Interface mutations in a nanobody designed against an actinomycete protein

The target was a pyridoxamine 5'-phosphate oxidase N-terminal domain-containing protein from Actinomycetes.

Target sequence: METLDRLSAEKYILLTTFRRDGRAVPTPVWSVRDGDGLAVWTAADSGKVKRIRNNGTVTVAPCDVRGRPQGASVPAHATLYDQAGSLRIRGLLKHKYRLLGRLTLLGSRLRRGAGGTVGIRITLNEGRT

Starting nanobody, numbered sequentially rather than by an antibody scheme: QVQLVETGGGLVQPGGSLRLSCAASGFFFEDYFMGWARQVPGKGLEWVSRISDDGGTLYQDSVKGRFTISRDNAKSTVYLQMNSLKPEDTAVYYCAKLFDGGPFLPALWGQGTQVTVSS

Structure prediction before any mutation:
């Protein structure tokens, strides 16, 4: 079974980013398939965006809504989408989570700040090790 | 064990001020978004404000300009400074640990602190 297919089917994945000192920062995120990778949509003013700009080496794992891992951690590489890509990813996530009956989660909001939101592209390192 | 303990609520006259505090323990506080929500009598739970792990703030329109969220990572504490309080701000205020990768998930809530704005 292809790891990308399995992770793409999950409601939540645990995206672990790393600080400069190497400390792991695991956060549960929604994700959606984007071609040969995964995409995540997050607040632009989040620390994970800053950490990815510094170091794109990450791991992903299936998890529950509280972030408890439910499968093996998979090495991956993360980059940021540009503005157009980020808007496209928002649409893909709205579609996936509308079909799962989770539409209200995307509709709940505090007003978005000046920084907005950004998409993260995740490419799995499977087959390289 | 992860804990969130809110303090600073009370009775205040309209136009007054209160400062809420939320002491957190059991996790690396600096790595997570924190937020405040409130349960207004006769209404559902509503988000008030959140602060990112990078310090970015957001506010509900009805409190913008009157409330200020802040955090002190050295003390693992998030604050809500509430100025120019109105009777409609009367609510139980909850501190929350947030995950930001989509929903503002109700990962953890405190027990709440009552704020009452009345003459």
């Amino acid at each position: 079974m292809e790891t990308l297919d399995r992770l793409s089917a999950e409601k939540y994945i645990l995206l672990t980013t790393f600080r400069r000192d190497g400390r792991a920062v695991p956060t549960p995120v929604w994700s959606v398939r984007d071609g040969d990778g995964l995409a995540v949509w997050t607040a632009a003013d989040s620390g994970k965006v800053k950490r990815i700009r510094n170091n794109g080496t990450v791991t992903v794992a299936p998890c529950d809504v509280r972030g408890r891992p439910q499968g093996a951690s998979v090495p991956a590489h993360a980059t940021l989408y540009d503005q157009a890509g980020s808007l496209r990813i928002r649409g893909l996530l709205k579609h996936k989570y509308r079909l799962l009956g989770r539409l209200t989660l995307l509709g709940s909001r505090l007003r978005r700040g000046a920084g907005g939101t950004v998409g993260i592209r995740i490419t799995l390192n499977e087959g390289r090790t | 064990q992860v804990q969130l303990v809110e303090t600073g609520g009370g009775l205040v006259q309209p136009g007054g001020s209160l400062r809420l505090s939320c002491a957190a323990s059991g996790f690396f506080f600096e790595d997570y978004f924190m937020g405040w929500a409130r349960q207004v009598p006769g209404k559902g739970l509503e988000w008030v404000s959140r602060i990112s792990d990078d310090g970015g703030t957001l506010y509900q329109d009805s409190v913008k300009g009157r409330f200020t969220i802040s955090r002190d990572n050295a003390k693992s504490t998030v604050y809500l400074q509430m100025n120019s309080l109105k009777p409609e701000d009367t609510a139980v205020y909850y501190c929350a640990k947030l995950f930001d990768g989509g929903p503002f998930l109700p990962a953890l809530w405190g027990q709440g602190t009552q704020v009452t704005v009345s003459s």

All structures and changes in binding described here were computed predictions, and none was measured experimentally.

The first variant, S52->Q/D100->P, ranked far lower than the starting nanobody, which remained the parent sequence. In the parent, S52 in CDR2 hydrogen bonded to the backbone of target D45, while D100 in CDR3 formed a hydrogen bond with target T42 and a salt bridge with target K48. The variant could not be placed reliably on the target. Proline lacks the carboxylate of aspartate and glutamine is much longer than serine, so either mutation could have been responsible.

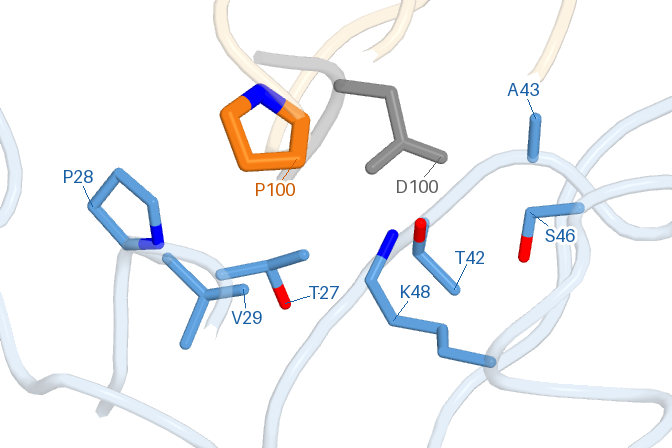
D100->P beside target T42, A43 and K48, with the old side chain in gray, the new one in orange and target residues in blue. The close-ups each come from a single predicted structure, whose polar contacts are dashed; some don't hold up in repeat predictions, and the text doesn't count them.

With R50->L in CDR2, predicted binding was greatly reduced. The arginine had formed a salt bridge with target D45 and packed against target L110. No dependable binding mode emerged with leucine, which could in principle supply nonpolar packing but has neither the charge nor the reach to pair with the aspartate.

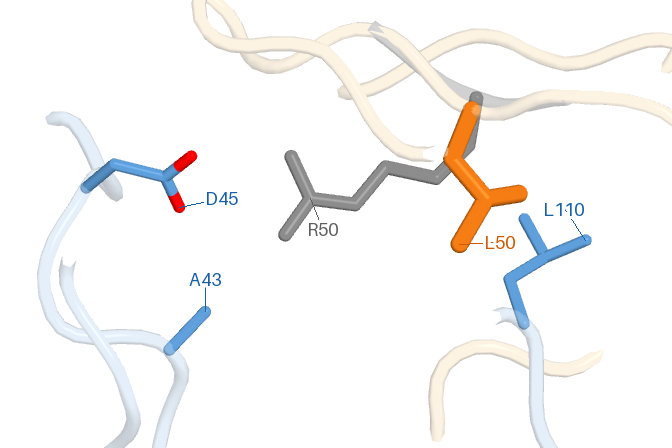
R50->L overlaid on the parent pose, with target A43, D45 and L110.

S52->F was predicted to impair binding severely. The model gave no trustworthy arrangement of the complex. Phenylalanine has no hydroxyl to offer the backbone of target D45, and its ring was probably too large for a position so close to the target's main chain.

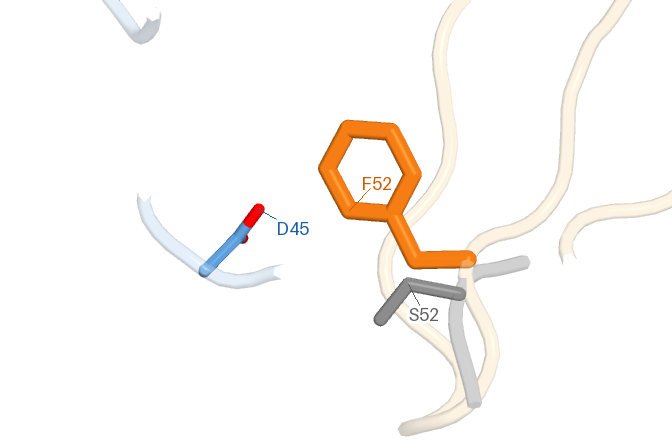
S52->F next to target D45.

Predicted affinity decreased sharply for Y32->M/D53->H. In the parent sequence, Y32 in CDR1 hydrogen bonded to the backbone of target P26 and lay against target T27, and D53 in CDR2 bonded to the backbone of target G47 and formed a salt bridge with target R51. The variant's placement was uncertain, and the loss of the tyrosine could not be separated from the loss of the negative charge.

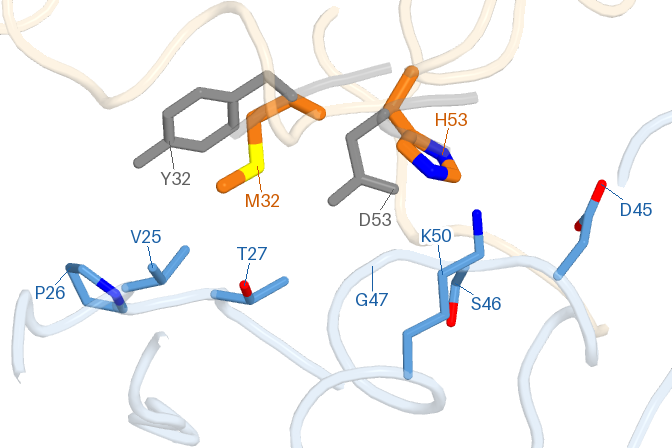
Y32->M/D53->H with target P26, T27, G47 and K50.

The substitution S52->T left predicted binding essentially unchanged. Threonine kept the hydrogen bond to the backbone of target D45, which suggested that a small hydroxyl-bearing side chain suited the position. Elsewhere, binder R50 lost its salt bridge with target D45, while binder D54 gained packing against target D45 and S46, and framework residue W47 of the binder met target L105. These changes may have offset one another, and serine was retained.

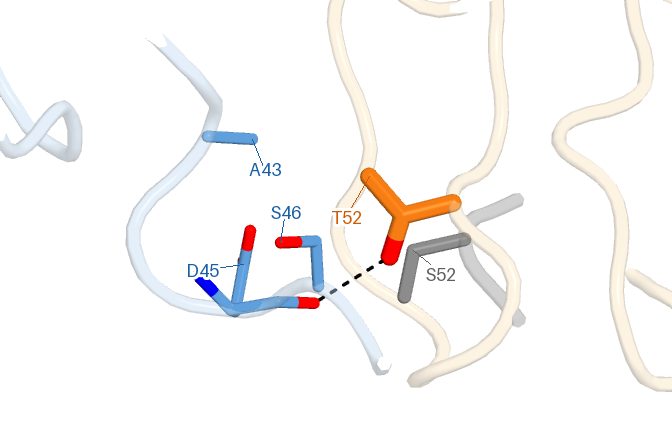
S52->T with target A43, D45 and S46.

The CDR3 variant F99->W/G101->I ranked higher and became the parent sequence. F99 had rested against target P28 and R66, and G101 had made a main-chain hydrogen bond with target W30. In a shifted pose, W99 contacted target T27 and P28, and I101 packed against target W41 and T42. Binder F104 also reached target Y12, although binder Y32 lost its hydrogen bond to target P26. Adding a nonpolar side chain where glycine had none plausibly buried more of the target surface, but neither mutation was tested alone.

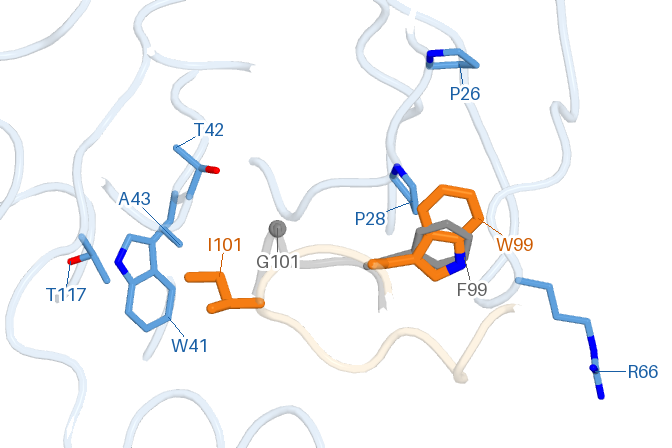
F99->W/G101->I with target P28, W41, T42 and R66.

On this new background, D53->S greatly reduced predicted binding. The aspartate had still engaged the backbone of target G47 and the side chain of target R51, and without it the nanobody had no well-defined position. Serine can form hydrogen bonds but is shorter and uncharged, so the result pointed to a need for the carboxylate.

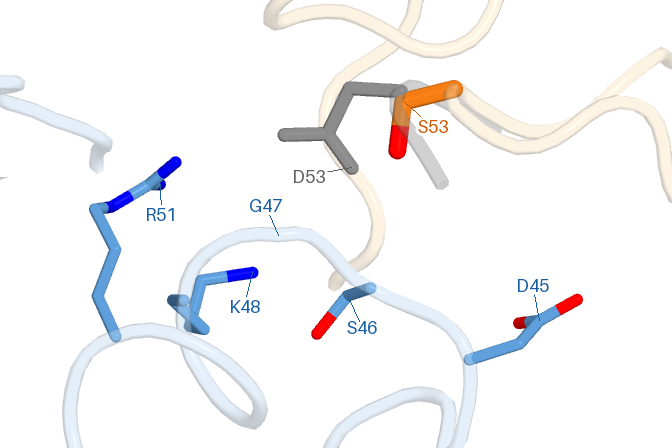
D53->S with target S46, G47, K48 and R51.

S52->E/I101->L ranked far below the parent sequence. S52 had both bonded to and packed against target D45, and I101 had contacted target W41 and T42. The modelled complex was too uncertain to show what replaced these contacts. A longer, negatively charged side chain beside the target aspartate was a likely liability, though the altered branching at binder position 101 may also have contributed.

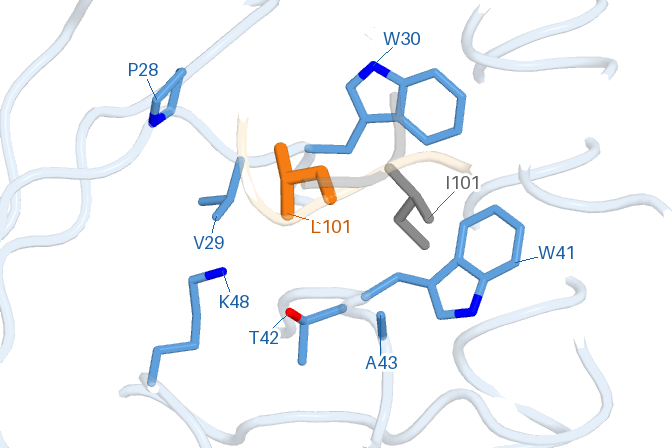
I101->L overlaid on the parent pose, with target W30, W41 and T42.

Predicted affinity increased with F104->I in CDR3, and the mutation was carried forward. The phenylalanine had covered a largely nonpolar target patch formed by Y12, P28, V29, W30 and V65, whereas isoleucine touched only target W30 and T104. The pose shifted, and binder I101 now occupied that patch and made a main-chain hydrogen bond with target W30. Binder D100 gained a backbone hydrogen bond to target K48, while the losses included the salt bridge between binder D31 and target R19. The smaller residue at position 104 appeared to have made room for I101.

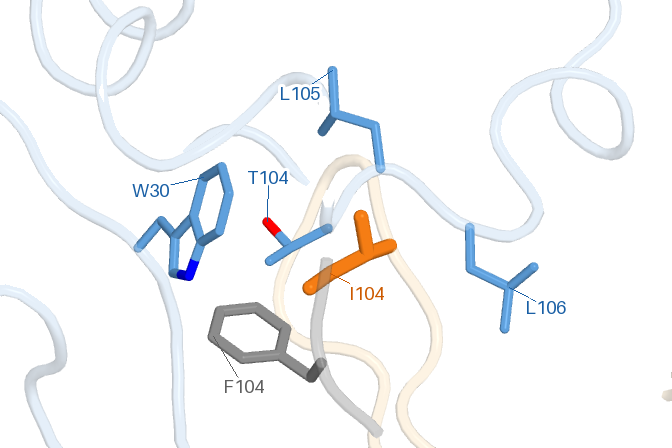
F104->I with target W30, T104, L105 and L106, the previous binder overlaid on the new pose.

For W99->A/I101->F, predicted binding was much reduced. W99 had been packing against target P28 and R66, but alanine only grazed P28. The pose shifted, with F101 lying against target W41, A43 and T117, away from the patch that isoleucine had filled. The main-chain bond to target W30 was lost, as was the backbone bond from binder D100 to target K48. This variant alone could not apportion the cost between the two mutations.

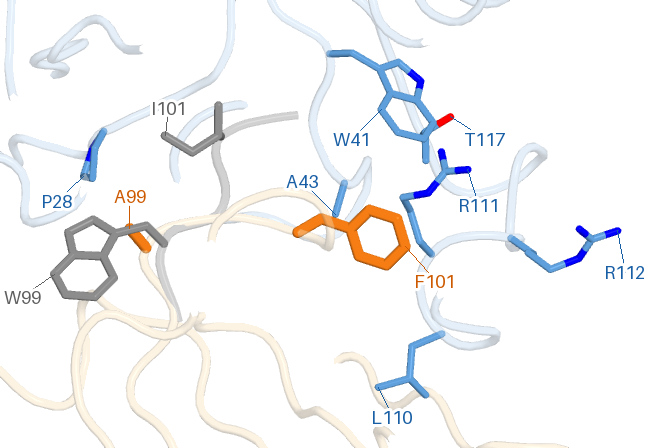
W99->A/I101->F with target P28, W41, A43 and T117, the parent overlaid on the new pose.

I101->F by itself ranked lower than the parent sequence, though less drastically than the double mutant. Of the patch held by isoleucine, phenylalanine contacted only target W30, and the same backbone hydrogen bonds disappeared. The rigid ring seemed to fit this surface less well than a branched aliphatic chain. The comparison also implied that W99->A had added a penalty of its own, at least alongside F101.

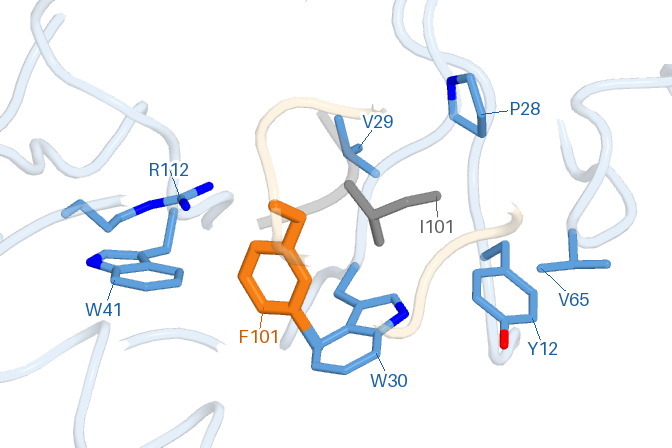
I101->F with target Y12, P28, V29, W30 and V65.

The pair F28->T/I104->P was predicted to impair binding. Binder position 28, in CDR1, made only marginal contact with target R23 before and after. At position 104, proline exchanged the contacts with target W30 and T104 for one with target R102. In the altered pose, binder I101 left target Y12 and P28 for W41, and binder D100 lost its backbone bond to target K48. The changes clustered in CDR3, consistent with proline constraining the loop, but an effect of F28->T could not be excluded.

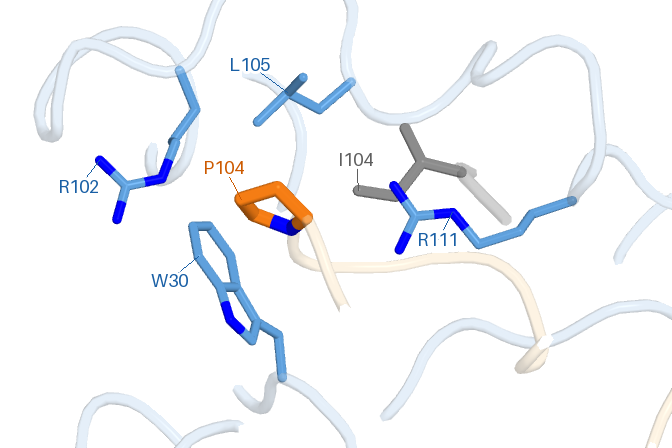
I104->P with target W30, R102, L105 and R111, the parent overlaid on the new pose.

D53->M caused a large decrease in predicted affinity. Methionine could not reproduce the aspartate's salt bridge with target R51 and was a poor partner for the backbone of target G47, and no credible complex was obtained. Together with the serine result, this suggested that neither polarity nor length could stand in for the negative charge.

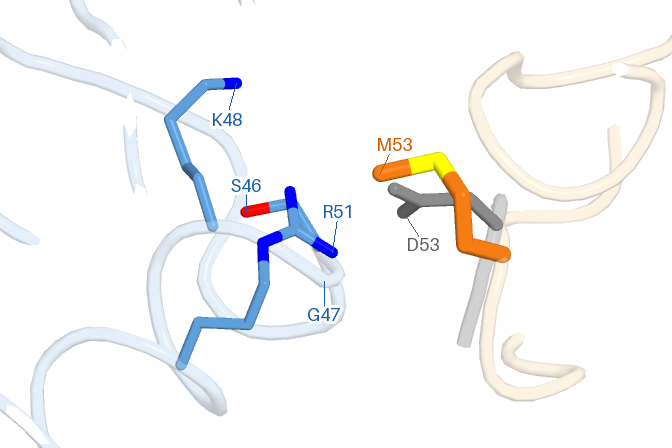
D53->M overlaid on the parent pose, with target G47, K48 and R51.

With I104->G, predicted binding was reduced. Isoleucine had packed against target W30 and T104, whereas glycine made no consistent contact and probably left the loop more flexible. The benefit of shrinking this side chain from phenylalanine therefore did not extend to removing it.

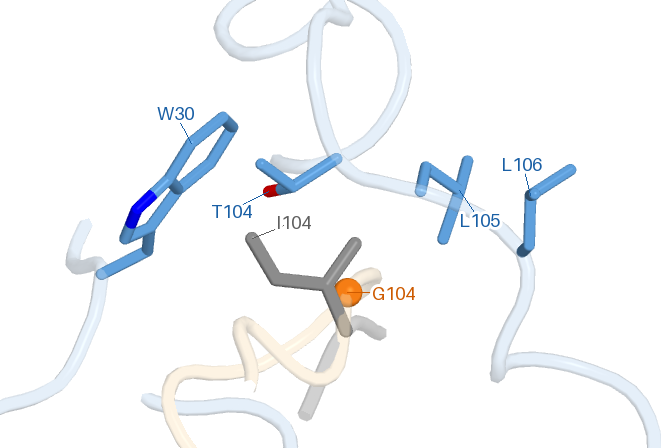
I104->G with target W30, T104, L105 and L106.

F33->Y/L58->W ranked far lower than the parent sequence. F33 in CDR1 had sat against target A43 and S46, and L58 in CDR2 against target L110, but the variant found no reliable position on the target. Both mutations enlarged a side chain already in contact, so either the added hydroxyl or the indole ring may have crowded the interface.

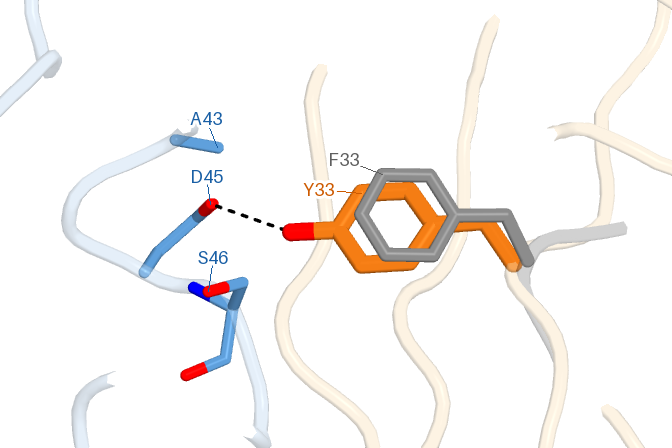
F33->Y with target A43, D45 and S46.

W99->L improved predicted binding and was adopted into the parent sequence. Tryptophan had lain against target P28 and R66, while leucine merely brushed target V65, so the residue's own contacts did not explain the gain. Elsewhere in CDR3, D100 gained packing against target T42, I104 against target R111, and L105 against target T104, while binder P103 and I104 lost contact with target W41 and W30, respectively. A medium-sized side chain may have let the loop settle while giving it support that alanine could not.

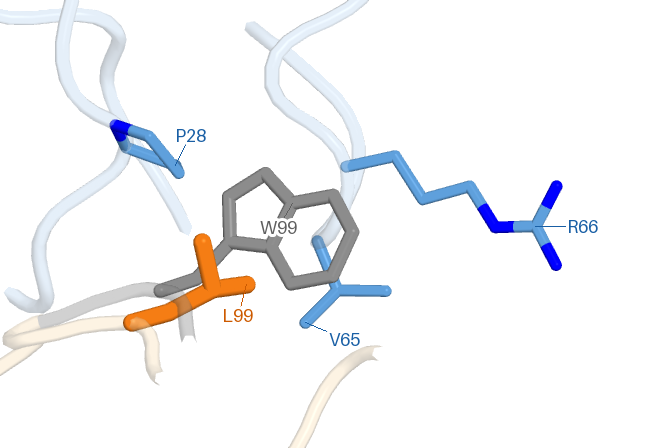
W99->L with target P28, V65 and R66.

The highest-ranked design carried F99->L/G101->I/F104->I. It ranked far above the starting nanobody, and its interface was predicted with confidence.

Final sequence: QVQLVETGGGLVQPGGSLRLSCAASGFFFEDYFMGWARQVPGKGLEWVSRISDDGGTLYQDSVKGRFTISRDNAKSTVYLQMNSLKPEDTAVYYCAKLLDIGPILPALWGQGTQVTVSS

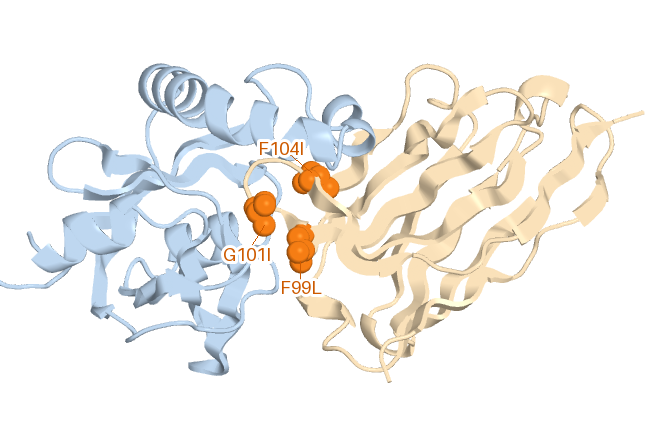
The final complex, with the target in pale blue, the nanobody in pale orange and the side chains that differ from the starting sequence as orange spheres.

Taken together, the predictions favored a binder that met the target's charged residues with precise polar partners. In CDR2, this meant arginine at position 50 and serine or threonine at 52 for target D45, and aspartate at 53 for target G47 and R51. In the final model, binder D100 also engaged target T42, A43, K48 and R111, binder D54 paired with target K50, and binder E30 and D31 between them held target R19 and R23. Binder F33 covered target A43 and S46, and framework W47 and W109 lay along the target helix bearing L106 and L110. These further positions were not tested individually.

In CDR3, the predictions favored medium-sized aliphatic side chains: isoleucine at 101 on the target patch of Y12, P28, V29 and W30, with leucine at 99 and isoleucine at 104 nearby. They argued against removing the charge at binder position 50 or 53, placing a large residue at 52, using aromatic rings at 101 or 104, and leaving position 104 without a side chain.